Edits to a minibinder against arsenate reductase

The target is arsenate reductase from a Gammaproteobacteria bacterium.

Target sequence: MLRLYGIKNCDSVKKAVKQLNEQQTPYEFVDLKQVTLDTALLKDWLSQQPKQLVNKRSTTYRSVKADWLAAEERNDRDAHIVILQNNPTLIKRPVIQKDDGTIIVGFDAETYQQL

Starting binder sequence: MKYKVKKFKYKDERAYIEAVDENGNELPAEWDGDDNEIVVDLPDGLLFVGKKNGKLKAVFNDDKTDEYRSVTLKSSAEGDLDDNKDLIIKLLEQ

Backbone model:
């Protein structure tokens, strides 16, 4: 069973849900407003997709950019995790997690056709 | 500019922008309800428009410099497109 992490007021999440429903691909929706992602999960997601996971296309990223880059320069992964936990909209949406734990970050219609 | 902002509207706490490239092709725009902003992919950077601390703002992130610039837009009744559109255009032309 796929898990689709997202927030329903984002256009990209709406597109993902529409396509999974049209394909009749079963999934569980996990609302990022309703859950706090734990440290172990975020460490795993960052290790899988270190460049793709962070939503830099936002004014929220503007507000944390100095702290994010400073933590990156000193290789402080724990600081990155805290920033993501405090600013969950920095997680690029949607994220699919498969049963084997691998993730797909962001919506892409061609990639989703393989699901 | 290599594009045109054709329409701006702010209604029901949501911004709407239509922009086209030189050839009239619609440029991508996506609403982010959690950051409370529309994100528009322009040829030279990203335009964000949304309400921040009670003020409607436009923010541009320039691809070449990776720097941000912004302008406070006017609070107005629905349909005051020309004043805010002109402010956005001036922001982008810097």
């Amino acid at each position: 069973m796929l898990r689709l992490y997202g927030i329903k007021n984002c256009d990209s999440v709406k597109k993902a849900v529409k396509q999974l429903n049209e394909q009749q691909t079963p999934y569980e929706f996990v609302d990022l407003k309703q859950v706090t992602l734990d440290t172990a999960l975020l460490k795993d997601w960052l290790s899988q997709q270190p460049k793709q996971l962070v939503n830099k296309r936002s004014t929220t990223y503007r507000s944390v950019k100095a702290d994010w880059l400073a933590a990156e320069e000193r290789n402080d992964r724990d600081a990155h995790i805290v920033i993501l936990q405090n600013n969950p909209t920095l997680i690029k949406r949607p994220v699919i997690q498969k049963d084997d734990g691998t993730i797909i970050v962001g919506f892409d219609a061609e990639t989703y056709q393989q699901l | 500019m290599k594009y045109k902002v054709k329409k701006f509207k702010y209604k029901d706490e949501r911004a709407y922008i239509e922009a086209v490239d030189e050839n009239g092709n619609e440029l991508p725009a996506e609403w982010d309800g959690d950051d409370n902003e529309i994100v528009v992919d322009l040829p030279d950077g990203l335009l964000f428009v949304g309400k921040k601390n009670g003020k409607l703002k436009a923010v541009f992130n320039d691809d070449k410099t990776d720097e941000y610039r912004s302008v406070t837009l006017k609070s107005s009744a629905e349909g005051d497109l020309d004043d805010n559109k002109d402010l956005i255009i001036k922001l982008l032309e810097q």

All structures and binding effects here are computed predictions, and none comes from an experiment.

Design 1 makes the loop edit Trp31Gln, and predicted binding is stronger than for the starting binder. Both residues hydrogen-bond to target Asp11 through their backbone, although glutamine loses the backbone-to-backbone bond. Nearby, binder Glu30 gains a salt bridge to target Lys15, while binder Asp32 trades its salt bridge with target Arg93 for a hydrogen bond to the Asp11 backbone. A smaller, polar residue may let the loop settle more favorably. This becomes the baseline.

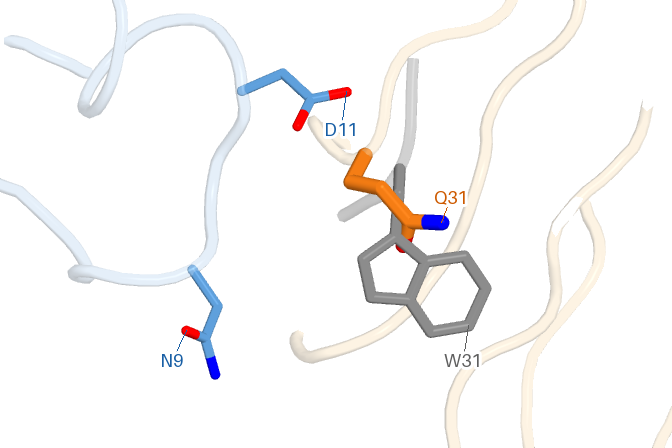
Trp31Gln near target Asn9 and Asp11, with the old side chain in gray, the new one in orange and target residues in blue. These views use one predicted model apiece and draw its polar contacts as dashes; a bond that most other predictions lack is treated as absent in the text.

Design 2, Gln31Tyr/Gly33Asp/Tyr68Glu, ranks far lower than the baseline, and no reliable bound arrangement emerges. In the baseline, the backbones of Gln31 and Gly33 hydrogen-bond to target Asp11 and Arg93 respectively, and Tyr68 rests its ring against target Arg62. The edits enlarge the loop residues and remove that ring, but their effects cannot be separated.

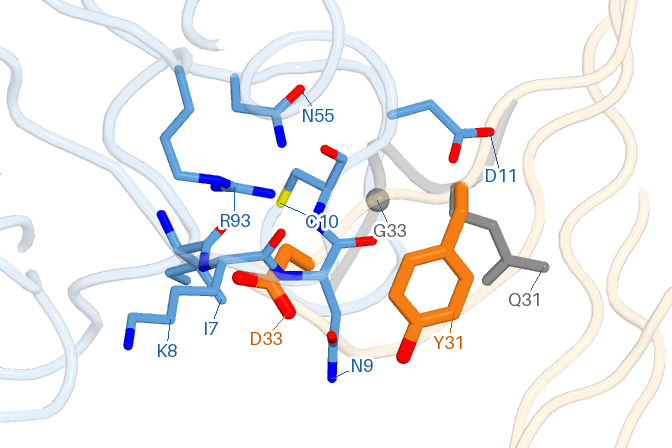
Gly33Asp and Gln31Tyr overlaid on the baseline pose, near target Asn9, Asp11 and Arg93.

Design 3 carries Glu37Ala/Val59Thr/Asp66Thr and is predicted to bind much worse, with its placement uncertain. All three positions lie on strands. Glu37 hydrogen-bonds to the side chain and backbone of target Thr59, binder Val59 lies against the same threonine, and Asp66 forms a salt bridge with target Lys65. Alanine cannot make those side-chain bonds and threonine has no charge, so several losses may contribute.

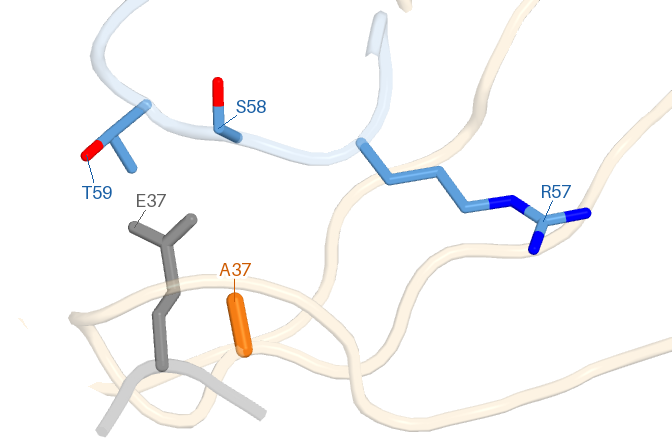
Glu37Ala beside target Arg57, Ser58 and Thr59.

With Asp34Glu, design 4 has weaker predicted binding. Asp34, in the binder loop, hydrogen-bonds to target Thr59, Thr60 and Thr89, as well as the Thr60 backbone. Glutamate keeps the Thr60 and Thr89 side-chain bonds but loses the others, and binder Asp32 lets go of the backbones of target Asp11 and Ser12. With the charge unchanged, the extra length seems a poorer fit among these threonines.

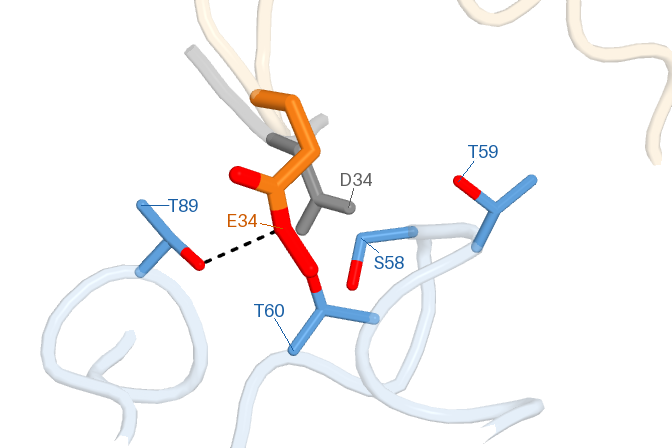
Asp34Glu among target Ser58, Thr59, Thr60 and Thr89.

In design 5, Val59Glu is predicted to weaken binding sharply. The valine, on the binder's fifth strand, sits against target Thr59, whereas the glutamate variant cannot be placed with confidence. A charge may be costly at this packing site, perhaps more so with the acidic binder Glu37 engaging the same threonine.

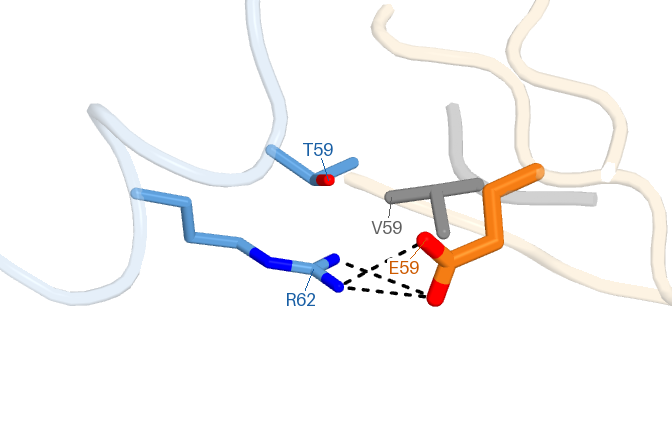
Val59Glu near target Thr59 and Arg62.

Design 6, Phe8Leu/Glu13Asp/Glu30Asp, ranks higher. Position 8, on the first strand, and position 13, in a loop, have no consistent target contact before or after. Glu30 pairs with target Lys15 but also lies against the like-charged Asp11, while the shorter Asp30 forms a salt bridge with target Arg57 instead. That exchange is a plausible source of the gain, though this design alone cannot assign credit. All three edits enter the baseline.

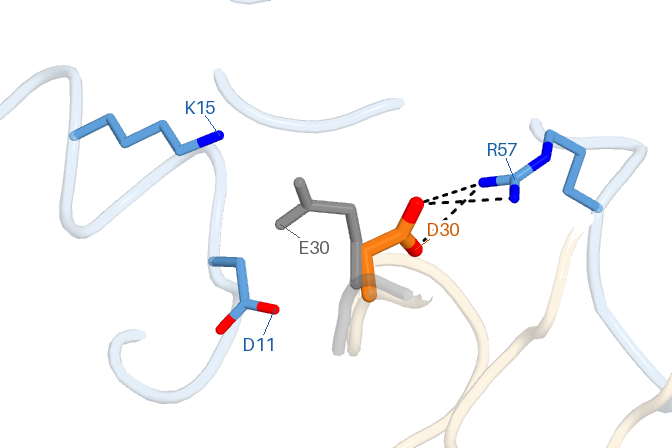
Glu30Asp with target Asp11, Lys15 and Arg57.

Design 7 applies Asp30Glu, keeping Leu8 and Asp13, and is predicted to bind worse. The salt bridge moves from target Arg57 back to Lys15, and a regained backbone-to-backbone bond between binder Gln31 and target Asp11 does not compensate. This reversal isolates position 30 and supports aspartate there, probably because pairing with Arg57 suits the loop better.

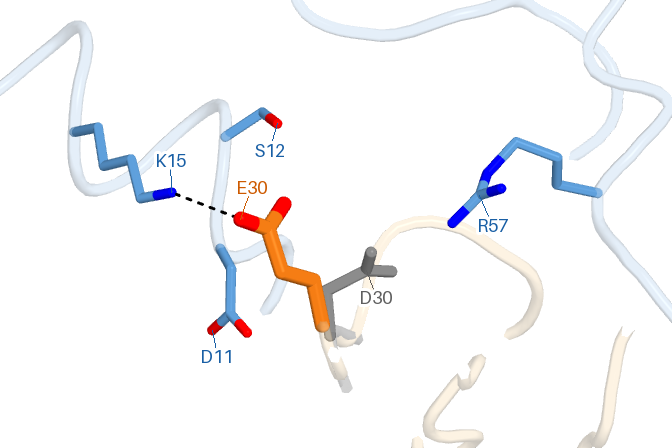
Asp30Glu with target Asp11, Ser12, Lys15 and Arg57.

Gln31Leu, in design 8, makes predicted binding much weaker. Leucine keeps a backbone bond to target Asp11 and adds a backbone-to-backbone one, but binder Asp32 loses its hydrogen bonds to Asp11 and Ser12 and pairs with target Arg93. Binder Asp30 also ends up near the negative charge of Asp11. The Asp32 arrangement echoes the one seen with Trp31, suggesting that hydrophobic residues here favor a less productive loop conformation.

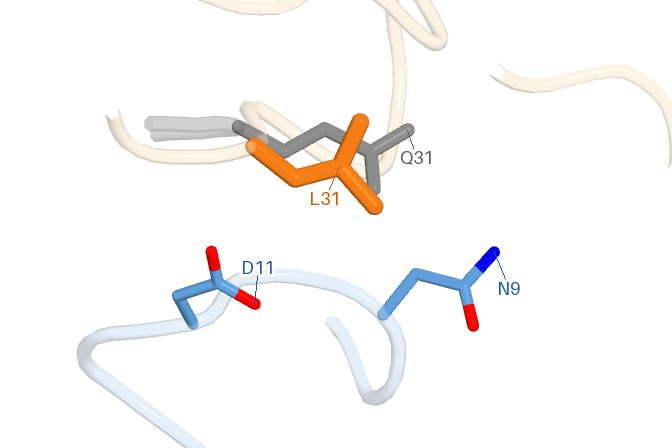
Gln31Leu next to target Asn9 and Asp11.

Design 9 introduces Ala15Val on the second strand and ranks higher. Neither residue touches the target consistently, so the contacts do not explain the gain. Valine generally suits beta strands better than alanine and might steady the binder's fold. The edit joins the baseline.

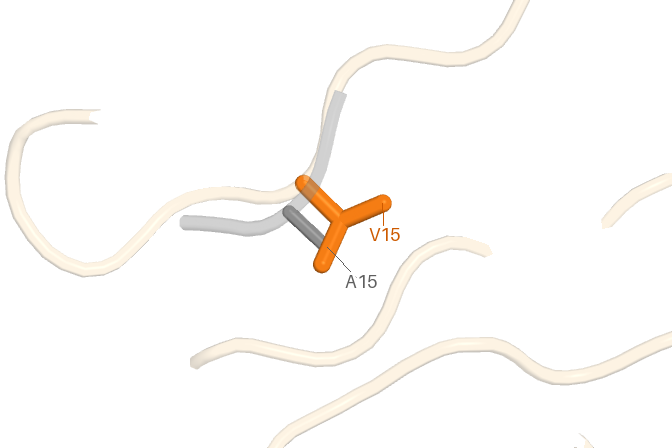
Ala15Val, with no target residue close enough to be drawn.

For design 10, Asn61Lys, predicted binding is far weaker and the bound position is unclear. Asn61, on the fifth strand, has no persistent target contact, so no lost interaction accounts for this. One possibility is that the long, positive side chain is unwelcome near target Lys65.

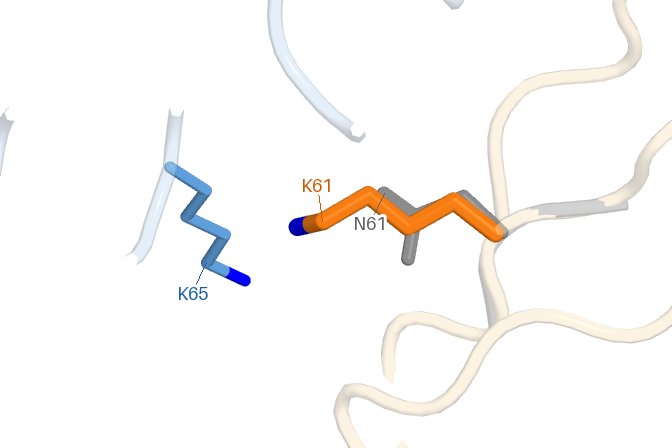
Asn61Lys overlaid on the baseline pose, near target Lys65.

Design 11, Lys52Tyr, ranks about level with the baseline. On the fourth strand, the lysine's hydrogen bond to target Thr59 gives way to tyrosine packing against that residue, and binder Asp30 comes into contact with target Asp11. Either way of meeting Thr59 appears acceptable. The baseline keeps lysine.

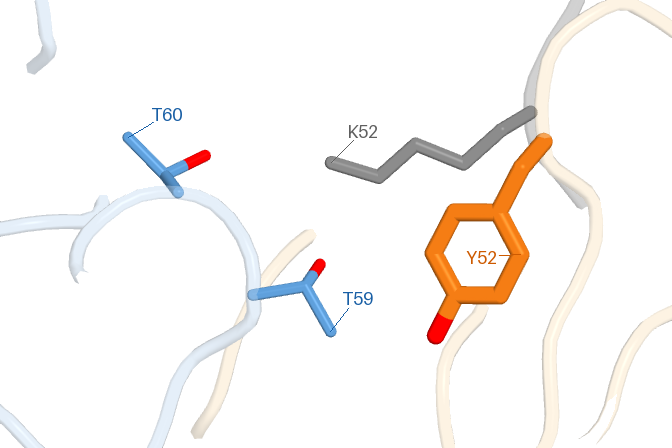
Lys52Tyr beside target Thr59 and Thr60.

Design 12 combines Asp32Glu/Asp34Ser/Glu37Tyr and is predicted to bind far worse, yielding no dependable model of the complex. In the baseline, Asp32 hydrogen-bonds to target Ser12 and the Asp11 backbone, while its own backbone bonds to target Asn55 and Arg93. Asp34 engages target Thr59, Thr60 and Thr89, and Glu37 also holds Thr59. Altering all three carboxylates probably dismantles much of this network, though no single edit can be blamed.

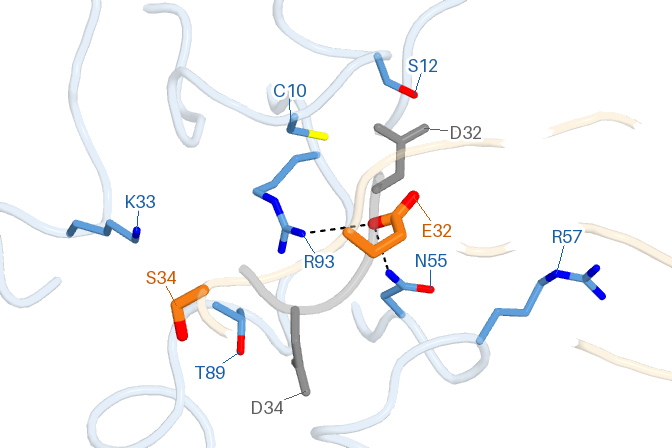
Asp32Glu and Asp34Ser with target Ser12, Asn55, Arg57, Thr89 and Arg93.

Design 13, Lys52Tyr/Asn61Lys/Asn84Thr, ranks much lower and leaves the binder's placement in doubt. Of the original residues, only Lys52 has a regular target contact, with Thr59, and Asn84 lies in the binder's helix. Since Lys52Tyr alone is neutral and Asn61Lys alone causes a similar drop, Lys61 is the likely cause.

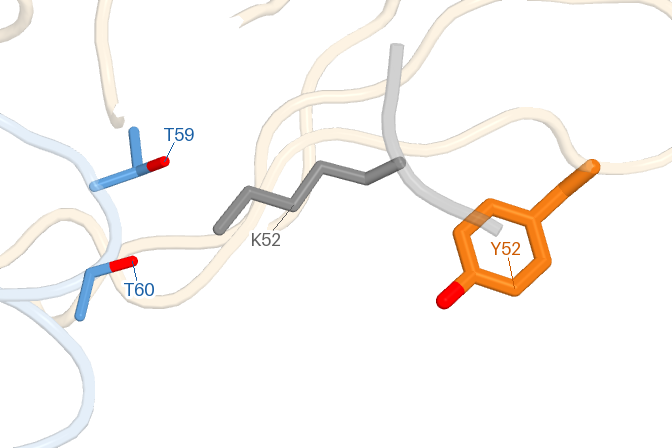
Lys52Tyr overlaid on the baseline pose, beside target Thr59 and Thr60.

Design 14 has Asp34Glu/Lys52Tyr/Asn84Thr, and predicted binding is essentially unchanged. Glu34 gives up target Thr59 but hydrogen-bonds to Ser58 as well as Thr60 and Thr89. Tyr52 lies against Thr59, binder Val59 loses that contact, and Thr84 makes no lasting contact. The new Ser58 bond may offset the cost of glutamate seen in design 4, so its fit seems to depend on the surrounding sequence. These edits are not carried forward.

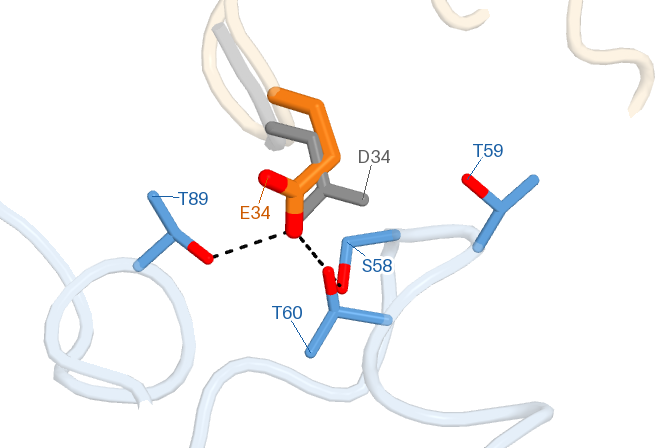
Asp34Glu with target Ser58, Thr59, Thr60 and Thr89.

In design 15, Asp34Glu/Lys52Tyr/Asn61Lys is predicted to weaken binding greatly. The model is too uncertain to show what replaces the bonds of Asp34 and Lys52 to the target threonines. The first two edits are tolerated together in design 14, which again points to Lys61.

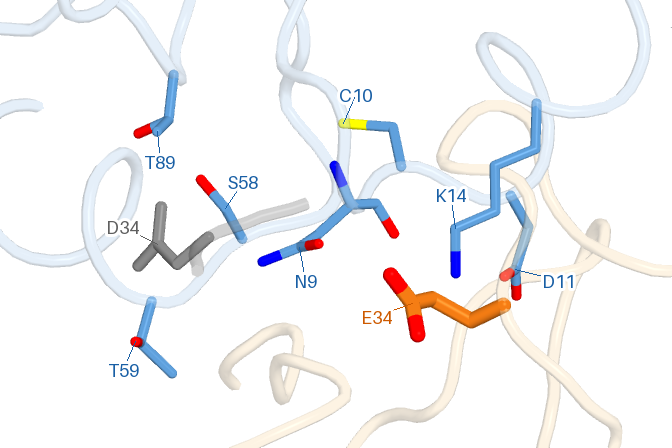
Asp34Glu overlaid on the baseline pose, with target Asp11, Ser58, Thr59 and Thr89.

Design 16, Gly33Asp/Asp35Asn/Lys52Glu, ranks far lower, and the binder shifts on the target. Where the Gly33 backbone bonded to target Arg93, Asp33 now presses against the like-charged Asp11. Loop residue 35 exchanges its salt bridge with target Lys33 for hydrogen bonds to Thr60 and Thr89, and Glu52 loses touch with Thr59. Binder Asp34 gains a salt bridge to Arg93, but Gln31 and Asp32 lose their bonds to target Asp11. Repulsion and lost anchors may both matter.

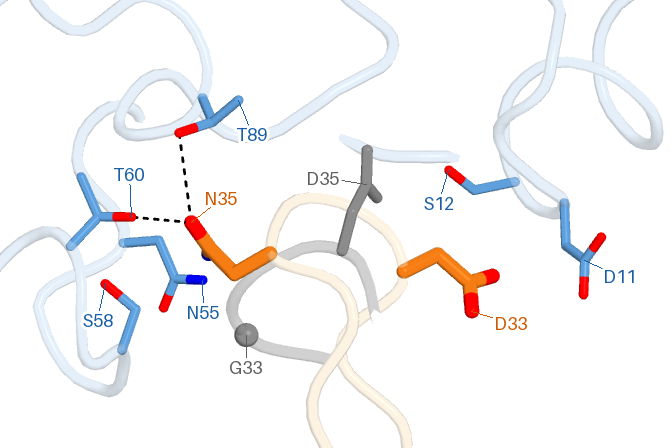
Asp35Asn and Gly33Asp, with the old binder overlaid on the new pose, near target Asp11, Ser58, Thr60 and Thr89.

Val5Ile, in design 17, leaves predicted binding about the same. This first-strand position has no stable target contact with either residue, and both are branched, hydrophobic and well suited to strands. The baseline retains valine.

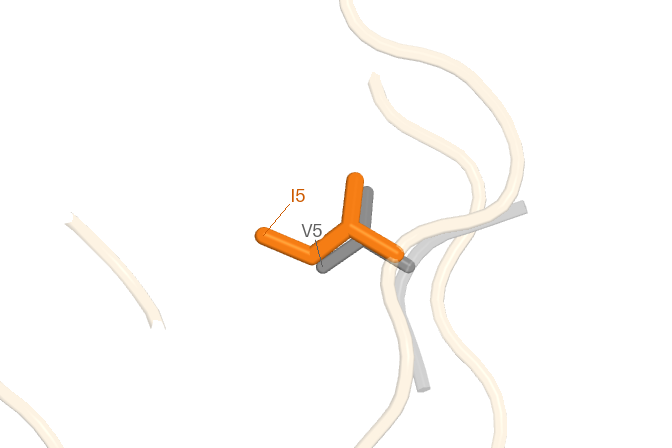
Val5Ile, with no target residue near enough to show.

Design 18, Gly33Glu, is predicted to bind much worse, with no trustworthy binding geometry. Glycine offers its backbone to target Arg93 and has no side chain to accommodate. Glutamate may crowd the target, repel its Asp11 or restrict the loop's shape. Both designs containing Asp33 also rank far lower, consistent with a poor site for an acidic side chain.

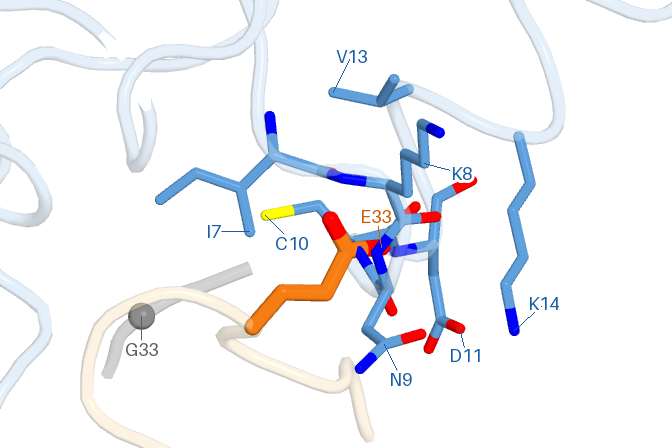
Gly33Glu overlaid on the baseline pose, near target Asn9, Cys10, Asp11 and Lys14.

The best overall is design 9, which carries Phe8Leu/Glu13Asp/Ala15Val/Glu30Asp/Trp31Gln. It ranks far higher than the starting binder, and its interface is predicted with confidence.

Final binder sequence: MKYKVKKLKYKDDRVYIEAVDENGNELPADQDGDDNEIVVDLPDGLLFVGKKNGKLKAVFNDDKTDEYRSVTLKSSAEGDLDDNKDLIIKLLEQ

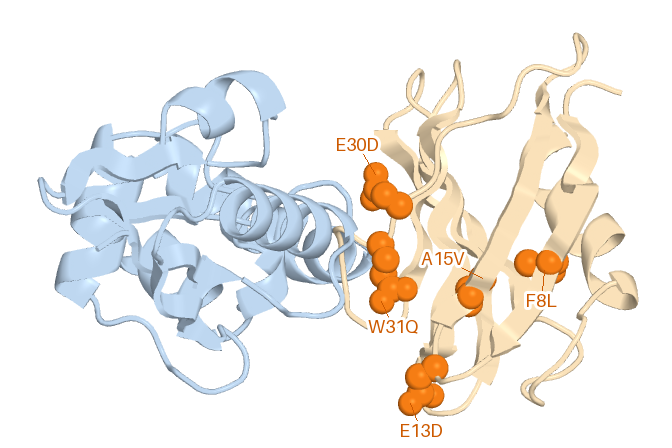
The final complex, with the target in pale blue, the binder in pale orange and side chains that differ from the start as orange spheres.

Against this target, the predictions favor a compact, acidic binder loop at positions 30 to 35. Asp30 pairs with target Arg57, and polar Gln31 appears to help Asp32 bond to target Asp11 and Ser12. Gly33 presents its backbone to target Arg93, Asp34 fits among target Thr59, Thr60 and Thr89, and Asp35 pairs with target Lys33. Length matters as well as charge: aspartate is preferred at 30, and glutamate at 34 at best breaks even in combination.

On the binder's strands, the modelled interface surrounds target Thr59 with hydrogen-bonding Glu37, nonpolar Phe48 and Val59, and either lysine or tyrosine at 52. Binder Val39, Leu46 and Phe48 lie against target Arg57, with Asp41 meeting its charge. Binder Arg14 and Asp66 pair with target Asp11 and Lys65 respectively, and Tyr68 covers target Arg62. Many of these residues are never edited alone, so their individual importance is uncertain. Valine is favored over alanine at 15 despite having no direct role in the contacts.

The predictions argue against leucine or tryptophan at binder position 31, acidic side chains at 33, glutamate at 59 and lysine at 61, and against replacing several of the acidic hydrogen-bonding residues at once.